The binder covers a largely hydrophobic surface on a histidine kinase from Mycobacteriaceae, where a leucine-rich helix lies beside several strands, with charged side chains around the rim. All structures and outcomes here are computed rather than measured.

The target sequence, possibly a single domain of the kinase, is: MDTLRRLPALRVLEQLPVPVVAVTEEGTVLYSNEAMAEMLGLTRERLQAMNFRDVFETPLQSKSAVAGLQRHANTLVELSHADGPVIRAVMSRSALQRADDDIALVTFHDLTEQLWAQG

The starting design, a three-helix minibinder of 64 residues, is: PSFIELLKYLGPEGGARAIVFIYKESGSEEDPKEFIREVAEEAKPKFTPEELKEFEEYAEELLQ

Predicted complex (target, then binder):
């Protein structure tokens, strides 16, 4: 089995420690890596079955989830961990910022432990 | 879905933007041009030769 897989670059991307998610206008999760799911206390399958608006502690109200995410670019956001705690993270801007892009791709930097220690 | 399925959905320009963005976010010190070439090679089942050429051109421009 150790020689049957020949996708090292794409596999490396899947295993990055940086939480990554791609979301449609409707809020459907097209892709999430393992780090993203782990941050929220979910499996990748569970996360990809959700509407991403509902991952936010105060669910996104925008008709377009992409527009909703773009409004939070480079800000601290609060996300719901499946076991109950609030996750505080800085969300990136979307990698997909063209006027005709109907998908947002963002990363998160989880600051929850740092913020609790300061507070 | 796998990351290669996401690239198929995004197409060559969107895929390049996604790959370069994630590469830069990762803090990797690997040669970015070699990384892009490896991704293009792995993406061949999903893209036409013309789409792969576009992907590489977009990615190289973004890496400038």
């Amino acid at each position: 089995m150790d020689t049957l897989r020949r996708l090292p670059a794409l596999r490396v991307l899947e295993q990055l420690p940086v939480p990554v998610v791609a979301v449609t206008e409707e809020g459907t999760v097209l892709y999430s890596n393992e780090a993203m799911a782990e941050m929220l206390g979910l499996t990748r399958e569970r996360l990809q079955a959700m509407n991403f608006r509902d991952v936010f502690e105060t669910p996104l109200q925008s008709k377009s989830a992409v527009a909703g995410l773009q409004r939070h670019a480079n800000t601290l956001v609060e996300l719901s961990h499946a076991d109950g705690p609030v996750i505080r993270a800085v969300m990136s801007r979307s990698a997909l910022q063209r006027a005709d892009d109907d998908i947002a791709l963002v990363t998160f930097h989880d600051l929850t432990e740092q913020l609790w220690a300061q507070g | 879905p796998s990351f290669i399925e996401l690239l198929k959905y995004l197409g060559p320009e969107g895929g390049a933007r996604a790959i370069v963005f994630i590469y830069k976010e990762s803090g990797s010190e690997e040669d970015p041009k070699e990384f892009i070439r490896e991704v293009a090679e792995e993406a061949k089942p999903k893209f036409t030769p013309e789409e792969l050429k576009e992907f590489e051109e977009y990615a190289e421009e973004l890496l400038q």

Each trial edits the working design, the best binder so far.

What happens with valine in place of the binder's Glu42, in the third helix? The modelled interface deteriorates, and the edit is dropped. Glutamate rests against the target's Pro8, Ala9 and Leu10 and hydrogen-bonds to the backbone of the latter two. Valine keeps only Leu10, and its side chain cannot make those bonds, which probably explains the loss.

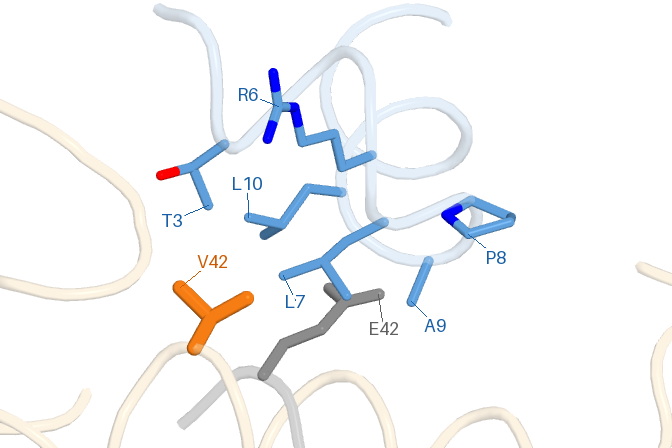
Valine (orange) in place of binder Glu42 (gray), with target residues in blue, including Pro8, Ala9 and Leu10. Dashes in these pictures mark polar contacts in a single prediction; the text goes by what most predictions agree on, which may be fewer bonds.

How does the binder fare with phenylalanine in place of Tyr9 and tyrosine in place of Phe35? It is inferior by the score. In the first helix, either ring at position 9 meets the target's Leu30 and Ile103. In the third, Tyr35 retains the target's Ala9 and Leu13 and adds a hydrogen bond to the Ala9 backbone. These contacts reveal no cause, and neither edit stays.

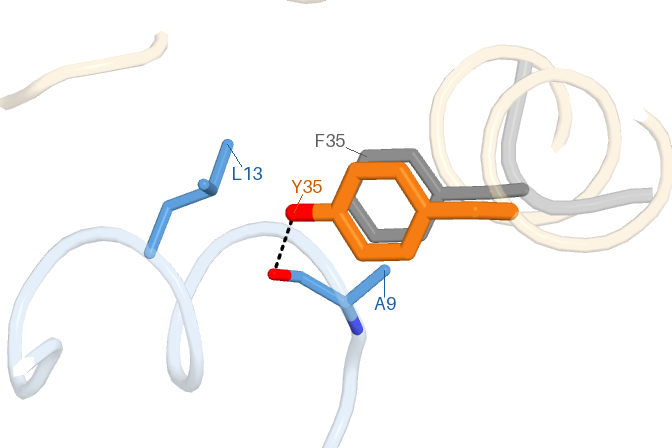
Tyrosine in place of binder Phe35, beside target Ala9 and Leu13.

What about tyrosine in place of the binder's Phe35 alone? This design is also less likely to bind, by the model, so phenylalanine remains. The same packing and the same new bond to the target's Ala9 appear. Perhaps stripping water from a hydroxyl in this nonpolar spot costs more than the bond repays.

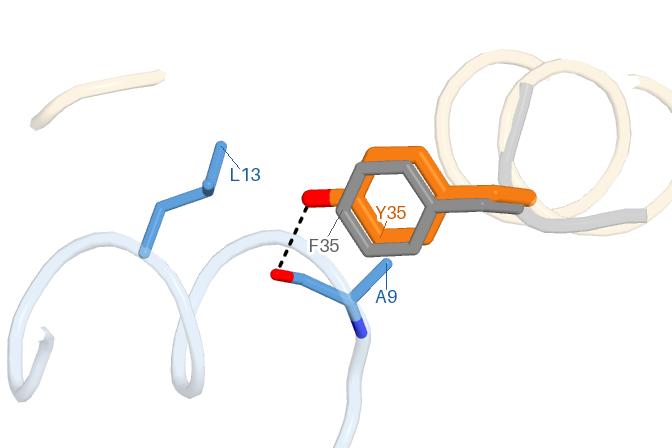
Tyrosine in place of binder Phe35 as a lone edit, with target Ala9 and Leu13.

What follows from histidine in place of Phe3 and isoleucine in place of Glu42 on the binder? The design is far inferior by the score and is discarded. Phe3, in the first helix, normally lies against the target's Leu13, Glu14 and Tyr31, while Glu42 bonds to the target's backbone. The edited binder cannot be placed reliably, so its contacts are unknown and the blame cannot be divided.

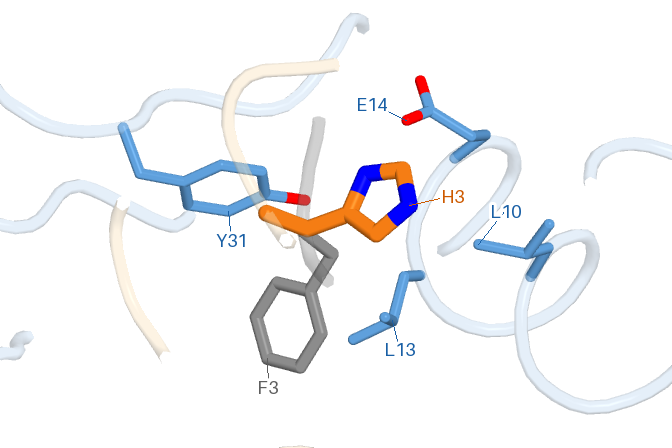
Histidine in place of binder Phe3, with target Leu10, Leu13, Glu14 and Tyr31.

Where does the binder stand with alanine in place of Pro1 and glutamine in place of Ile22? The modelled interface deteriorates, and both edits are dropped. Pro1 only grazes the target, whereas Ala1 makes backbone hydrogen bonds to the target's Arg44 and Gln48. In the second helix, position 22 trades the target's Leu105 for Val20, and binder Glu25 loses its hydrogen bond to target Thr107. A polar amide may suit this greasy patch poorly, though the trial does not isolate it.

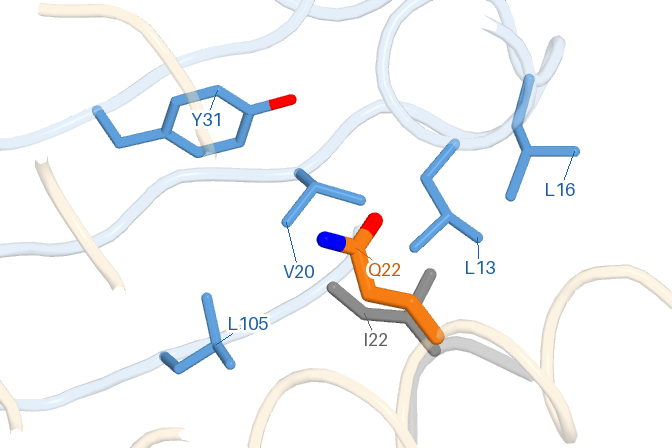
Glutamine in place of binder Ile22, near target Leu16, Val20 and Leu105.

What comes of proline in place of the binder's Ser2 and alanine in place of its Gly15? The result is more likely to bind, by the model, and becomes the working design. Position 2 only brushes the target's Glu14 and Tyr31 either way, and position 15 has no lasting contact. The benefit may lie within the binder, since proline suits the start of a helix and alanine favors helices more than glycine does.

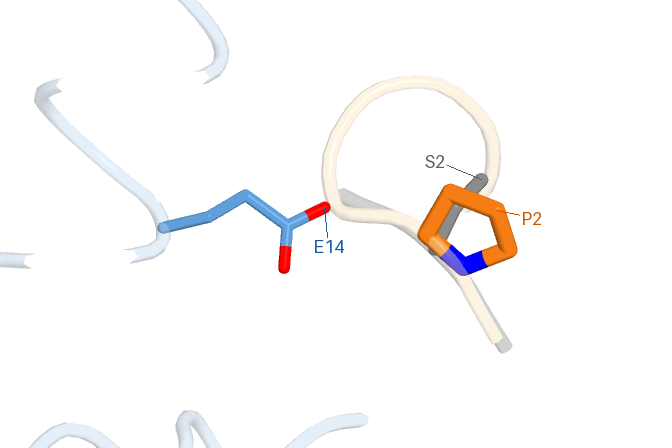
Proline in place of binder Ser2, near target Glu14.

How does the binder's second helix take histidine in place of Glu13 and leucine in place of Phe21? The modelled interface deteriorates sharply, so neither stays. Glu13 forms a salt bridge with the target's Arg98, which histidine scarcely reaches. Phe21 spans the target's Ser92, Arg93, Ala95 and Thr107, while leucine covers only Ala95 and Thr107. Either the lost charge pair or the reduced coverage could be responsible.

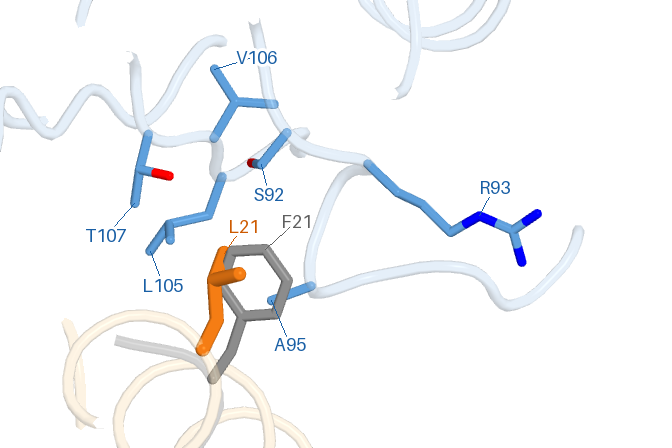
Leucine in place of binder Phe21, facing target Ser92, Arg93, Ala95 and Thr107.

What does glutamine in place of the binder's Pro1 do? The design is about level by the score, and proline stays. Faint contacts with the target's Leu30, Tyr31, Arg44 and Gln48 give way to no persistent contact, suggesting that neither side chain contributes much at the chain's tip.

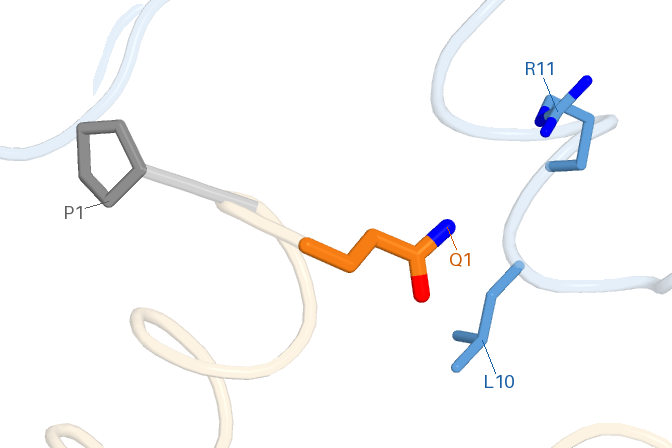
Glutamine in place of binder Pro1, with the old binder overlaid on the new pose and target Leu10 and Arg11 drawn.

And leucine in place of Ser28, in the loop after the binder's second helix? The modelled interface improves, and the edit joins the working design. Serine has no regular partner on the target, but leucine reaches the target's Val12 and Leu16. It likely helps by extending the buried hydrophobic surface.

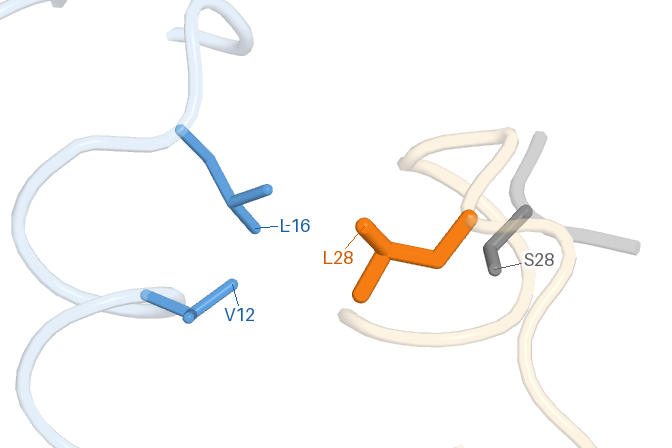
Leucine in place of binder Ser28, beside target Val12 and Leu16.

What if the binder has serine in place of Pro2 and arginine in place of Tyr9? It is about as likely to bind, by the model, and the working design stands. Position 2 remains peripheral. Arginine meets the target's Leu30 and Ile103 as tyrosine does, perhaps through the hydrocarbon stretch of its side chain, although opposing effects of the edits could also cancel.

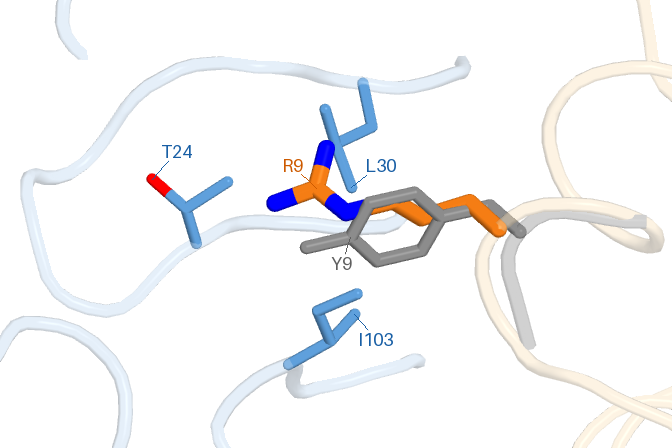
Arginine in place of binder Tyr9, with target Thr24, Leu30 and Ile103.

How does lysine in place of the binder's Phe3 compare? It is far inferior by the score and is rejected. In the working design, the ring touches the target's Leu10, Leu13, Glu14 and Tyr31. Lysine loses Leu13 and the backbone hydrogen bond to Glu14. A flexible, charged chain seems a poor substitute for a broad nonpolar ring here.

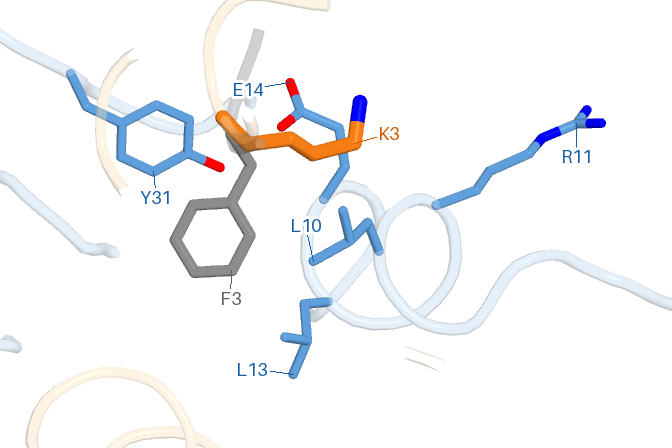
Lysine in place of binder Phe3, among target Leu10, Leu13, Glu14 and Tyr31.

What is the effect of glutamate in place of Arg17, in the binder's second helix? The modelled interface holds about steady, and arginine is retained. Arg17 touches the target's Leu96 but sits near the like charge of target Arg98. Glutamate contacts both and hydrogen-bonds to the target's Gln97 backbone, yet approaches its Asp101. One repulsion may simply replace another.

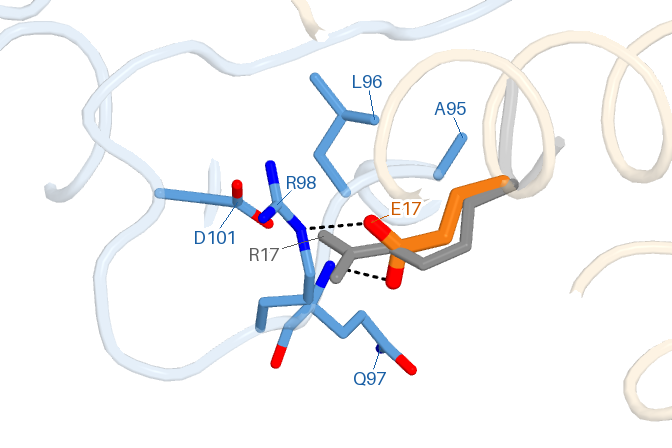
Glutamate in place of binder Arg17, near target Leu96, Gln97, Arg98 and Asp101.

What happens to the binder with leucine in place of Glu25 and tyrosine in place of Leu28? It becomes far less likely to bind, by the model, and both edits are dropped. Leu25, in the second helix, still touches the target's Thr107 but cannot supply glutamate's hydrogen bond. Tyr28 keeps the target's Val12 and loses Leu16. Binder Phe21 and Ile22 also shed contacts, so the damage may spread along the helix.

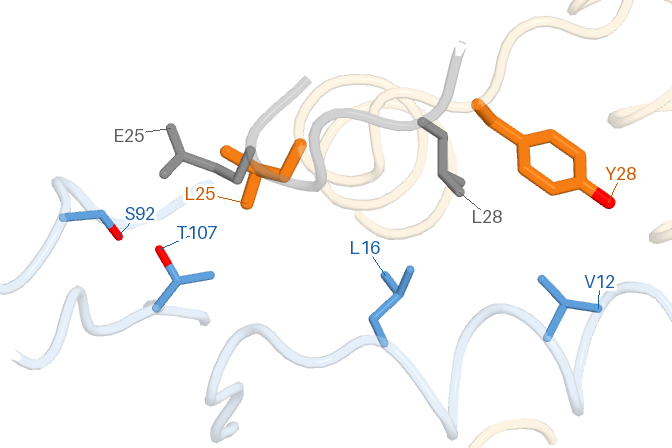
Leucine in place of binder Glu25 and tyrosine in place of binder Leu28, with target Val12, Leu16, Ser92 and Thr107.

How about serine in place of the binder's Pro1 and leucine in place of its Ile22? The pair is superior by the score and is carried forward. Unlike proline, Ser1 hydrogen-bonds to the target's Glu14, although binder Phe3 gives up its own bond to that residue. Position 22 keeps the target's Val20 and exchanges Leu105 for Leu16. The new polar contact, the reshaped hydrophobic fit, or both may account for the gain.

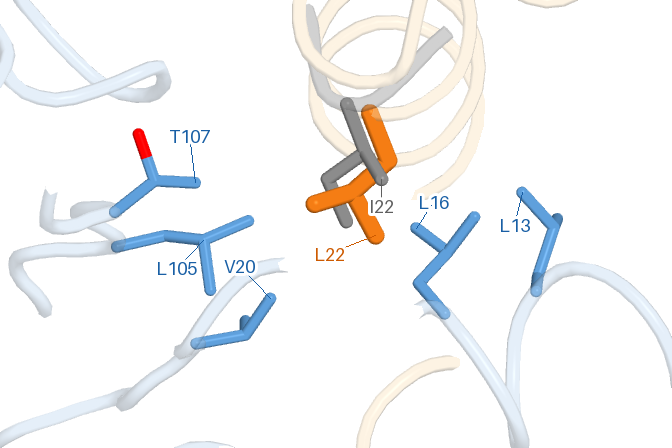
Leucine in place of binder Ile22, among target Leu16, Val20 and Leu105.

What does arginine in place of the binder's Phe3 bring? The modelled interface deteriorates greatly, and phenylalanine stays. Arginine keeps the target's Leu10 but loses Leu13, Glu14 and Tyr31, and its charge lands near the target's Arg11. Binder Ser1 and Pro2 lose their contacts too, suggesting that the ring anchors this end of the helix.

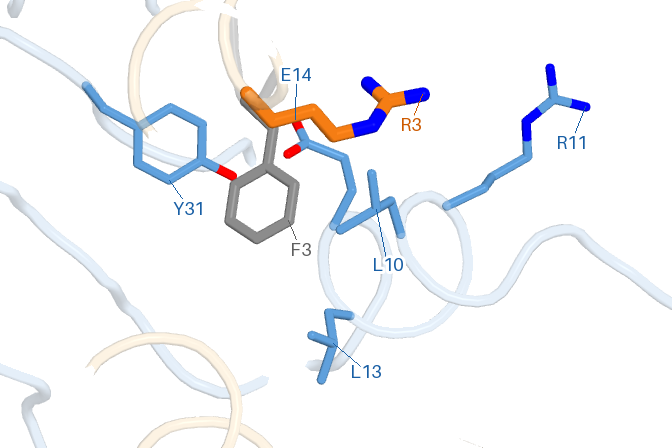
Arginine in place of binder Phe3, with target Leu10, Arg11, Leu13, Glu14 and Tyr31.

How does the binder respond to aspartate in place of Phe21 and glutamine in place of Phe35? It is less likely to bind, by the model, and neither edit is kept. Asp21 holds the target's Ala95 but loses Arg93 and Thr107. Gln35 merely skims the target's Arg6 and Ala9, where the ring presses on Ala9 and Leu13. Lost aromatic packing at either site is a plausible cause.

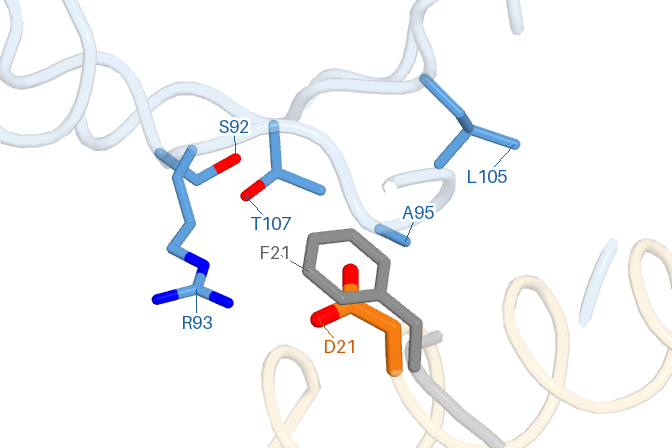
Aspartate in place of binder Phe21, facing target Arg93, Ala95 and Thr107.

The best design overall carries Ser1, Pro2, Ala15, Leu22 and Leu28. It is far superior to the start by the score, and its interface is predicted with confidence.

Its sequence is: SPFIELLKYLGPEGAARAIVFLYKESGLEEDPKEFIREVAEEAKPKFTPEELKEFEEYAEELLQ

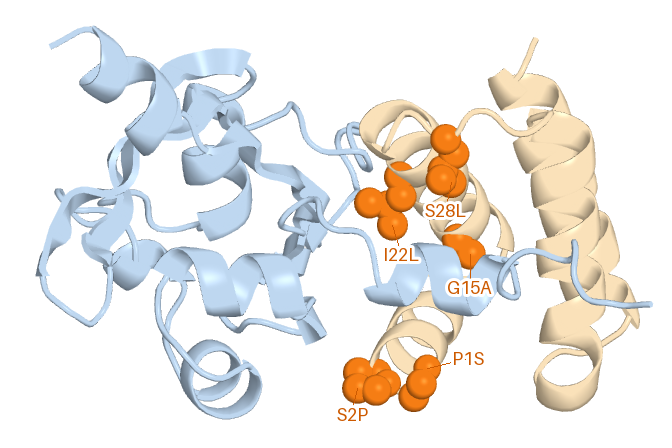
The final complex, with the target pale blue, the binder pale orange and side chains that differ from the start as orange spheres.

Against this target, the predictions favor a broad hydrophobic face. Binder Phe3 has the clearest support, lying against the target's Leu10, Leu13 and Tyr31, and binder Phe35 does better without a hydroxyl. Leucine at binder position 28 extends the face to the target's Val12. Paired edits suggest, less firmly, an aromatic ring at binder position 21 and an aliphatic chain at 22.

Around that face, the predictions favor polar groups with specific partners: binder Glu42 with the target's Ala9 and Leu10 backbone and, on paired evidence, binder Glu13, Glu25 and Ser1 with target Arg98, Thr107 and Glu14 respectively. Binder Pro2 and Ala15 are favored together, possibly as helix support. The predictions weigh against positive charge at binder position 3, polar replacements at 21, 22 and 35, and swapping the hydrogen-bonding glutamates for nonpolar side chains.